The target is a C4-type zinc ribbon domain-containing protein from a candidate division WOR-3 bacterium, possibly one domain of a longer chain. The site combines a helical surface rich in charged residues with neighboring loops, one of which carries a pair of cysteines.

Target sequence: MNPTLELLRALEEFDMIIRDLQRPDYKKLGFAMGKNVVLFLKSVEEEREKIRKKIDKNLLAEYDRIKKRYGERVVVQVVKDFCGGCYVKLPSGIAARCQNEILTCPHCGRFLYRIK

Starting nanobody (VHH): EVQLLESGGGLVQAGDSLRLSCAASGRSISNNPMGWFRQAPGKEREFVAAISHDGRDTYYADSVKGRFTISRDNAKNTVYLQMNSLKPEDTAIYYCAARNTYLIGMPWRADMYDYWGQGTQVTVSS

The predicted pose of the binder on its target:
């Protein structure tokens, strides 16, 4: 897999962890953050910033734009030539090139990756 | 920064052809997807066509498929829109736009484009 796609996947994993731990319903239901969870969240935020610094600024801006639009599943797997985010069949040229290139779904704009 | 300048517009008869050019300056657009949009009086800006940075992927609005062709010449830092079989409904100001990355997802959305030209008028009379 392209190293930049690995970074984008890791970035999204950290973004989702941060979002989940900051959800109001966790705080409202008495799931107060313990000392270890606070330290963990701070560590995740630090690793997130390190990853963002390694990503080309224009790709990062596109990631942020798509994240703002959908909130989640910004970087998705191609499954049998379908976009794993919007479930539309990809043009065959796009689907074939995702192994070696950083591409986005023409329909939804999400970043595409293939395992292997 | 990149600056985009459209040219080739004008007044033509229905059925005629025109070729629009979009010359980029300030830096190379060889890594940038490019798009054409148009806006008729009293209407919202609408998507016409888009092309990937390397020309391998093109996208067209249904209203222009088969009549319009987007192309690029990266050596000349220029993008073209060949418009055949023009109709009065094609009358609009045509805008060239560029994306700041090589990614072309959602090519029809104007808010995915970061740089815009000033536009060139195309008028198609009956």

Residues are numbered sequentially along each chain, not by an antibody scheme. All structures and effects here come from a structural model, so they are plausible predictions that no experiment has checked. Each round mutates the current lead, initially the starting nanobody.

## Round 1: M106P

The binder's Met106, in CDR3, lies against target Arg69, Cys108 and Gly109 and forms a backbone hydrogen bond with target Pro106. What does M106P do here?

Predicted affinity decreases sharply, and no reliable complex emerges. Proline has no backbone NH to donate, so it may break that hydrogen bond.

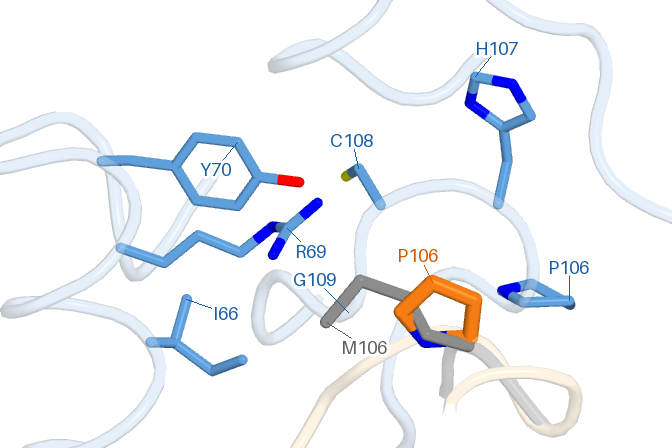
M106P near target Arg69, Pro106, Cys108 and Gly109, with the old side chain gray, the new one orange and target residues blue. The close-ups each come from a single predicted structure, whose polar contacts are dashed; a bond that most other predictions lack is treated as absent in the text.

## Round 2: Y59K/R109S

In the binder, Tyr59 of CDR2 rests on target Pro106, while Arg109 of CDR3 presses against the like-charged target Arg69. How does Y59K/R109S fare?

The pair is computed to be strongly unfavorable, with no dependable pose. Losing an aromatic ring against proline could outweigh any relief of repulsion, though neither mutation is tested alone.

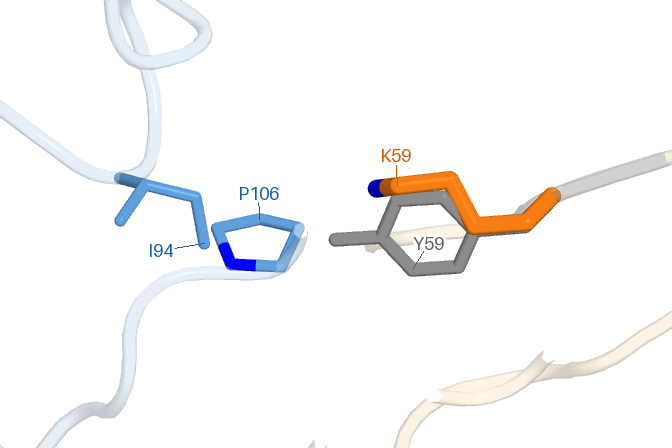
Y59K beside target Ile94 and Pro106.

## Round 3: Y59W

What if Y59W puts a larger ring in place of the binder tyrosine that touches target Pro106?

Predicted affinity is essentially unchanged, and Tyr59 stays. Tryptophan meets the same proline, suggesting that either aromatic face serves.

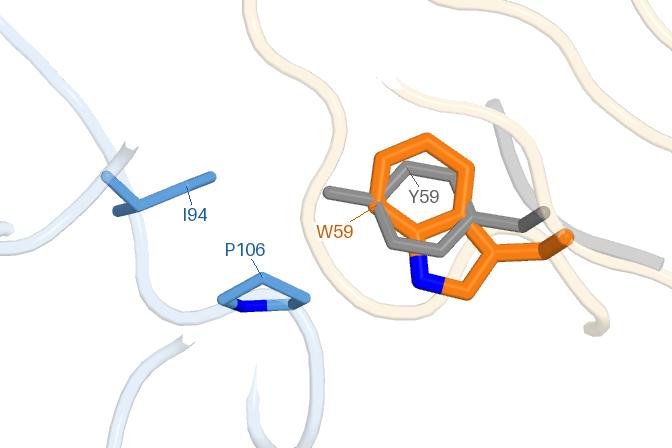
Y59W with target Ile94 and Pro106.

## Round 4: R56K/Y102D

The binder's Arg56, in CDR2, bridges to target Glu101 and lies along target Arg97. Its Tyr102, in CDR3, touches target Leu59 and Ile102, hydrogen-bonding to the latter's backbone. What follows from R56K/Y102D?

There is a large decrease in predicted affinity, and the model cannot place the binder confidently. Aspartate probably suits those nonpolar neighbors poorly, but lysine may share the blame.

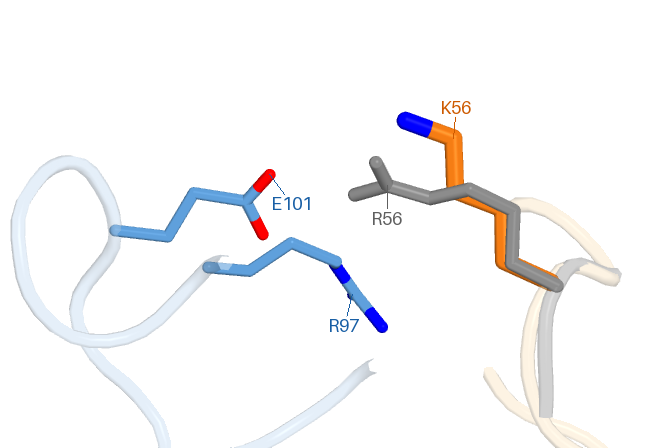
R56K near target Arg97 and Glu101.

## Round 5: R109D

The binder's Arg109 faces another positive charge, target Arg69. What comes of reversing it with R109D?

The reversal is computed to be about neutral and is not kept. Asp109 forms a salt bridge with Arg69, but binder Arg99 loses its own with target Glu62, so gain and loss may cancel.

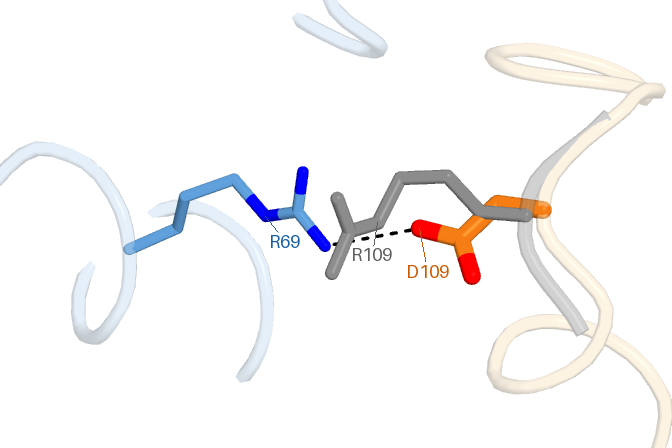
R109D facing target Arg69.

## Round 6: R56N/G105D

Binder Arg56 pairs with target Glu101, and the backbone of binder Gly105, in CDR3, hydrogen-bonds to target Thr104. Where does R56N/G105D lead?

Predicted affinity decreases steeply, leaving no trustworthy pose. Asparagine cannot form the salt bridge, and aspartate may crowd the target's loop; either could be responsible.

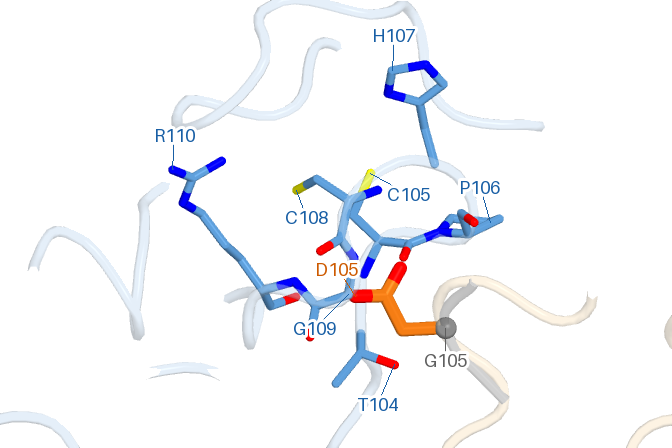
G105D against the target loop from Thr104 to Arg110.

## Round 7: D54S

The binder's Asp54, in CDR2, has no persistent contact with the target. Does D54S matter?

This single mutation is computed to be highly unfavorable, and the binding mode becomes uncertain. Contacts do not explain it, though Asp54 might support the shape of CDR2.

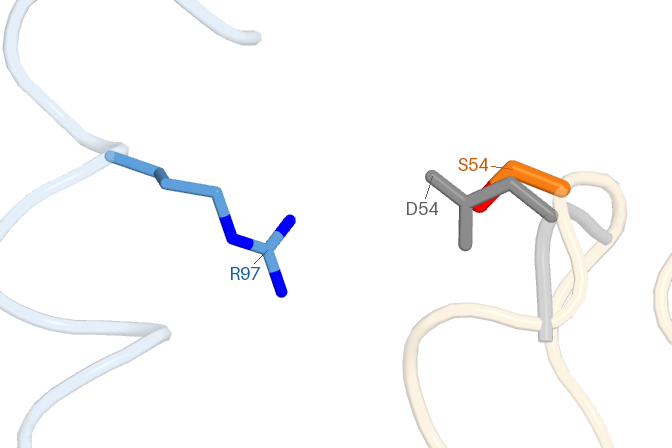
D54S with target Arg97.

## Round 8: P107V

The binder's Pro107, in CDR3, only grazes target Pro106. What is the effect of P107V?

Predicted affinity increases, and this variant becomes the current lead. Val107 packs against target Pro106 and makes a backbone hydrogen bond to it, probably using the NH that proline lacked. Binder Trp108 also gains a hydrogen bond to the backbone of target His107, while binder Asn100 and Thr101 let go of target Asn58.

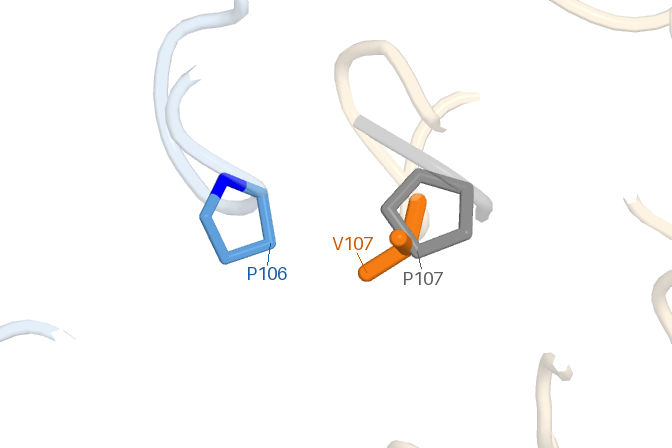
P107V beside target Pro106.

## Round 9: G55A/M106P

Binder Gly55, in CDR2, makes no lasting target contact, and binder Met106 now touches target Arg69 and Cys108. How does G55A/M106P play out?

The combination is computed to be favorable, and both mutations enter the current lead. The new proline sits on target Cys108 and Gly109, Ala55 makes no steady contact, and binder Asp111 gains a backbone hydrogen bond to target Arg65.

Why the contrast with round 1? Val107 now supplies the backbone bond to target Pro106, perhaps freeing binder position 106 to accept proline. Ala55 could also contribute, so neither mutation earns sole credit.

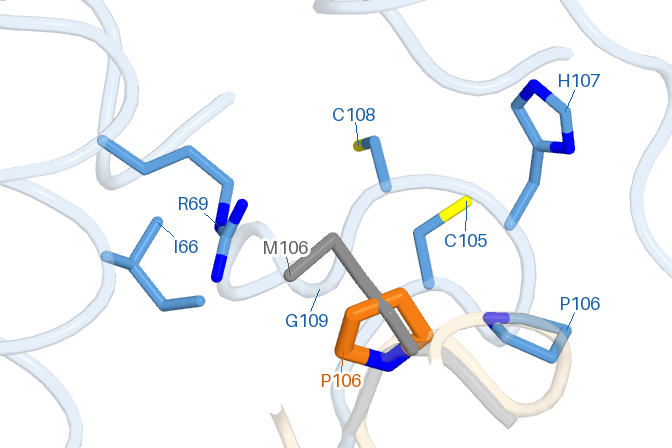
M106P near target Arg69, Cys108 and Gly109.

## Round 10: R109E

Binder Arg109 still lies against target Arg69. What does the longer acid of R109E do?

Predicted affinity holds about level, so the current lead stands. Glu109 bridges to Arg69, and binder Met112 now touches that arginine too. However, binder Trp108 loses its hydrogen bond to target His107, possibly offsetting the gain.

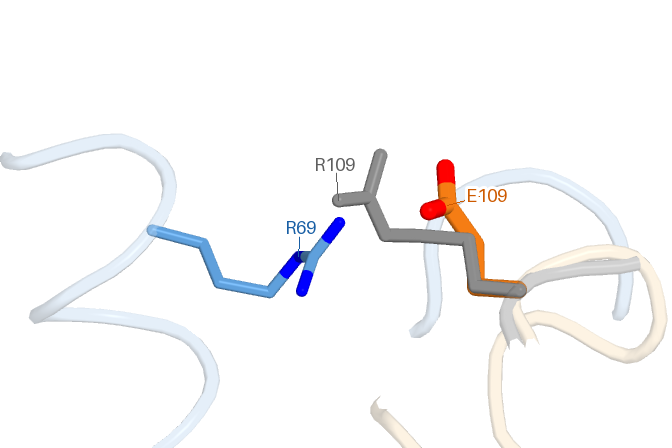
R109E opposite target Arg69.

## Round 11: V107I/W108H

The binder's Val107 and Trp108 pack against and hydrogen-bond to target Pro106 and His107, respectively. What happens with V107I/W108H?

The result is computed to be very unfavorable, with no convincing docked arrangement. Isoleucine may be too bulky for this close backbone contact, or histidine may sit poorly beside the target's own histidine.

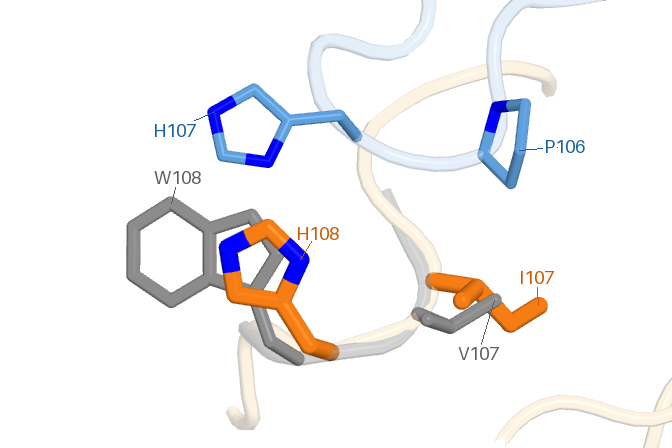
V107I/W108H with target Pro106 and His107.

## Round 12: D57W/P106H/V107M

Binder Asp57, in CDR2, forms a salt bridge with target Arg97, while binder Pro106 and Val107 line the target's cysteine loop. What should we expect of D57W/P106H/V107M?

Predicted affinity decreases greatly, and the pose is unresolved. Removing a charge pair while enlarging two closely fitted residues offers several possible causes.

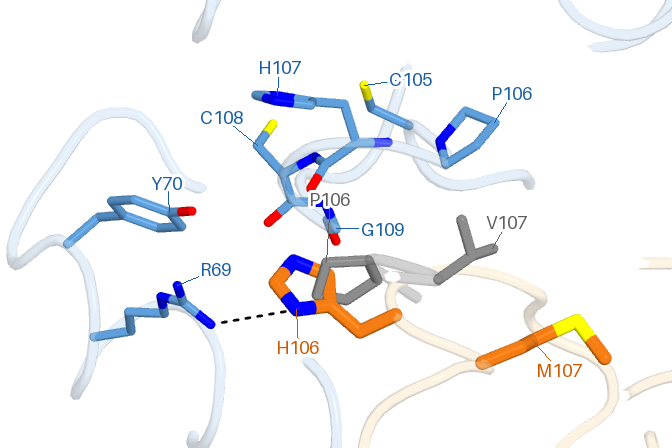
P106H/V107M near target Arg69 and the loop from Cys105 to Gly109.

## Round 13: R99K/G105N

Binder Arg99, in CDR3, pairs with target Glu62, and binder Gly105 bonds through its backbone to target Thr104. How does the interface respond to R99K/G105N?

A large decrease in predicted affinity follows. Lys99 keeps the salt bridge, and Asn105 touches target Ile94, Leu103 and Thr104, hydrogen-bonding to the last. Yet the binder's Leu103 loses target Ile102 and Phe111, and its Ile104 loses target Pro106. Asparagine may wedge CDR3 away from nonpolar packing, although lysine's part is not isolated.

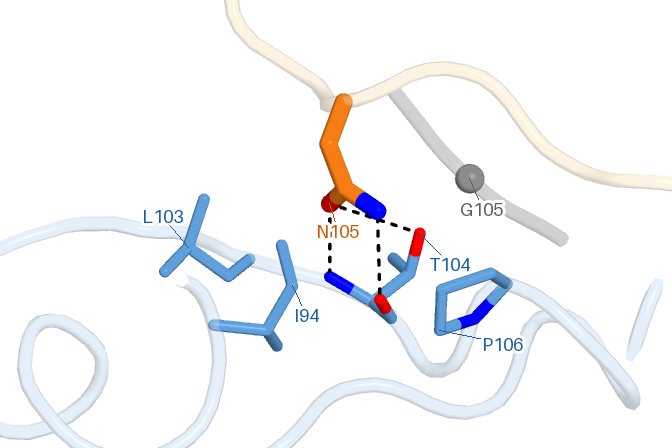
G105N among target Ile94, Leu103, Thr104 and Pro106.

## Round 14: L103V/P106A

The binder's Leu103, in CDR3, nestles among target Leu59, Glu62, Ile102, Thr104 and Phe111, and its Pro106 covers target Cys108 and Gly109. What does shrinking both with L103V/P106A do?

Predicted affinity barely moves, and neither mutation is retained. Val103 no longer reaches Ile102 or Phe111, and Ala106 keeps only Cys108. Smaller nonpolar residues seem tolerated, so lost packing alone may not explain round 13.

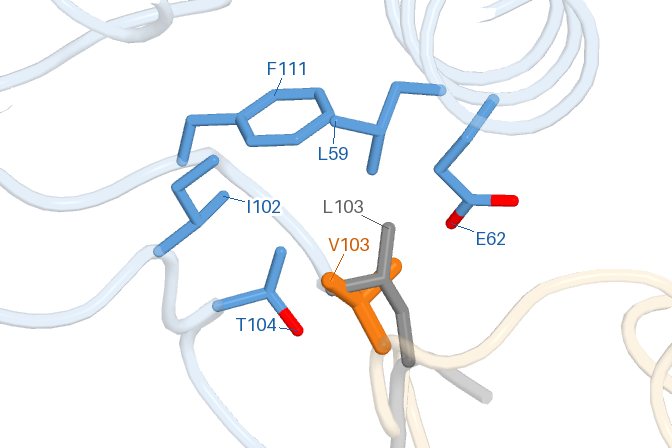
L103V among target Leu59, Glu62, Ile102, Thr104 and Phe111.

## Round 15: D57T/P106H/D114W

Binder Asp57 and Asp114, the latter in CDR3, pair with target Arg97 and Arg65, respectively. Binder Pro106 rests on target Cys108 and Gly109. What becomes of D57T/P106H/D114W?

The trio is computed to be severely unfavorable, and no clear pose is found. Both salt bridges become impossible and histidine may crowd the loop, but their shares cannot be separated.

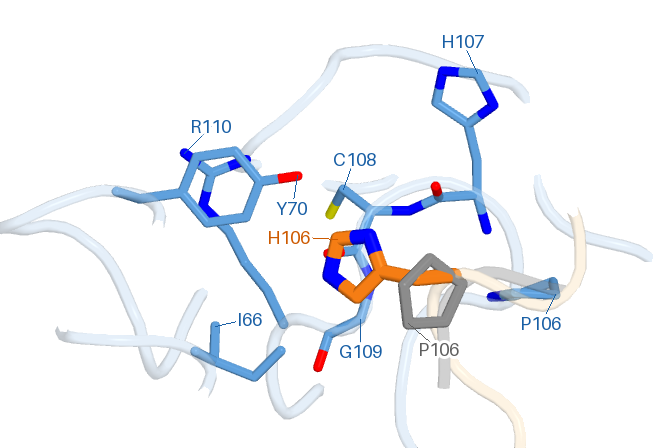
P106H near target Ile66, Tyr70, Cys108 and Gly109.

## Round 16: D111W

The binder's Asp111, in CDR3, has a salt bridge to target Arg69 and a backbone hydrogen bond to target Arg65. How does D111W compare?

Predicted affinity decreases substantially, with no credible placement of the binder. A bulky, neutral ring likely fits badly where a small acid complemented the arginines.

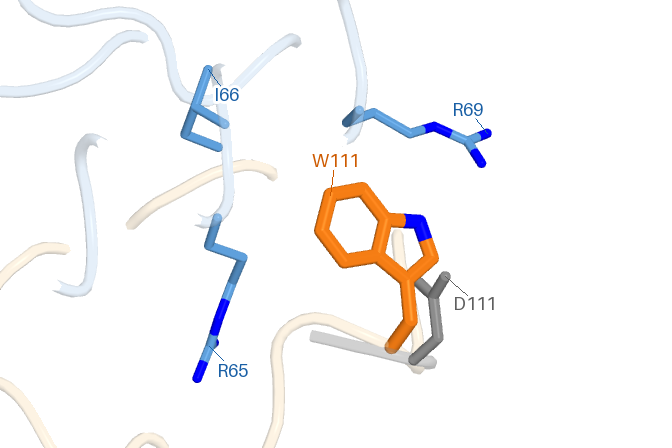
D111W with target Arg65, Ile66 and Arg69.

## Round 17: L103F/W108G/R109E

Binder Leu103 occupies the patch around target Leu59, Ile102 and Phe111, binder Trp108 holds target His107, and binder Arg109 abuts target Arg69. What does L103F/W108G/R109E bring?

Predicted affinity increases, and all three mutations join the current lead. Phe103 touches the same residues as leucine, Gly108 has no steady contact, and Glu109 bridges to Arg69. Since R109E alone was neutral, the gain probably involves fuller packing by phenylalanine, removal of tryptophan, or the three acting together.

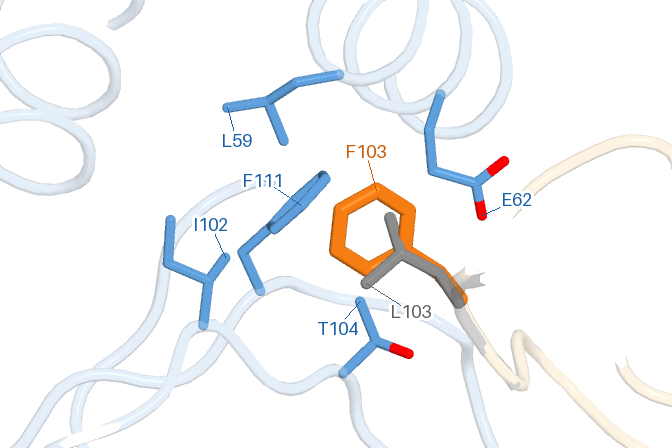
L103F among target Leu59, Glu62, Ile102, Thr104 and Phe111.

## What the target wants

The best design carries G55A/L103F/M106P/P107V/W108G/R109E. Its interface is modelled with confidence, and its predicted affinity is far above that of the starting nanobody.

Final sequence: EVQLLESGGGLVQAGDSLRLSCAASGRSISNNPMGWFRQAPGKEREFVAAISHDARDTYYADSVKGRFTISRDNAKNTVYLQMNSLKPEDTAIYYCAARNTYFIGPVGEADMYDYWGQGTQVTVSS

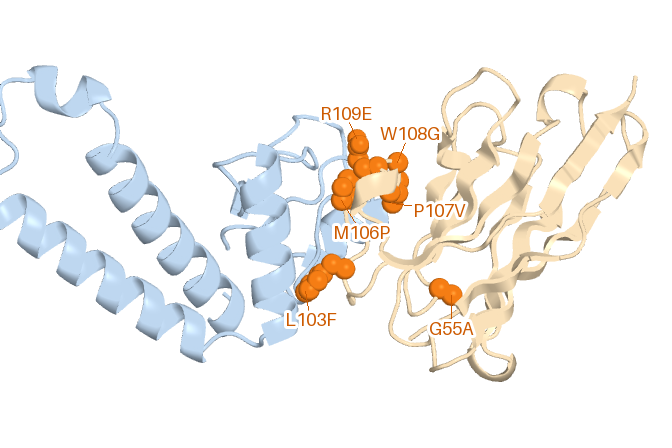
The final complex, with the target pale blue, the binder pale orange and side chains that differ from the start as orange spheres.

The predictions favor a CDR3 that fits closely along the target's cysteine loop. In the binder, that means a nonpolar residue at 103 for the Leu59, Ile102 and Phe111 patch, glycine at 105, a compact proline or alanine at 106, and valine at 107 with its backbone bonded to target Pro106. An aromatic ring at binder position 59 covers the same proline, while tryptophan at 108 appears dispensable.

Around this core, the predictions favor complementary charges. Binder Asp57, Asp111 and Asp114 meet target Arg97, Arg69 and Arg65, and binder Arg56 and Arg99 meet target Glu101 and Glu62. An acid at binder position 109 also pairs with Arg69, though alone it brings no computed gain.

They argue against replacing the binder's Asp54 with serine or Asp111 with tryptophan, and against proline at 106 while 107 is still proline. Polar side chains at 105, histidine at 106 and larger residues at 107 also look risky, although each is seen only alongside other mutations.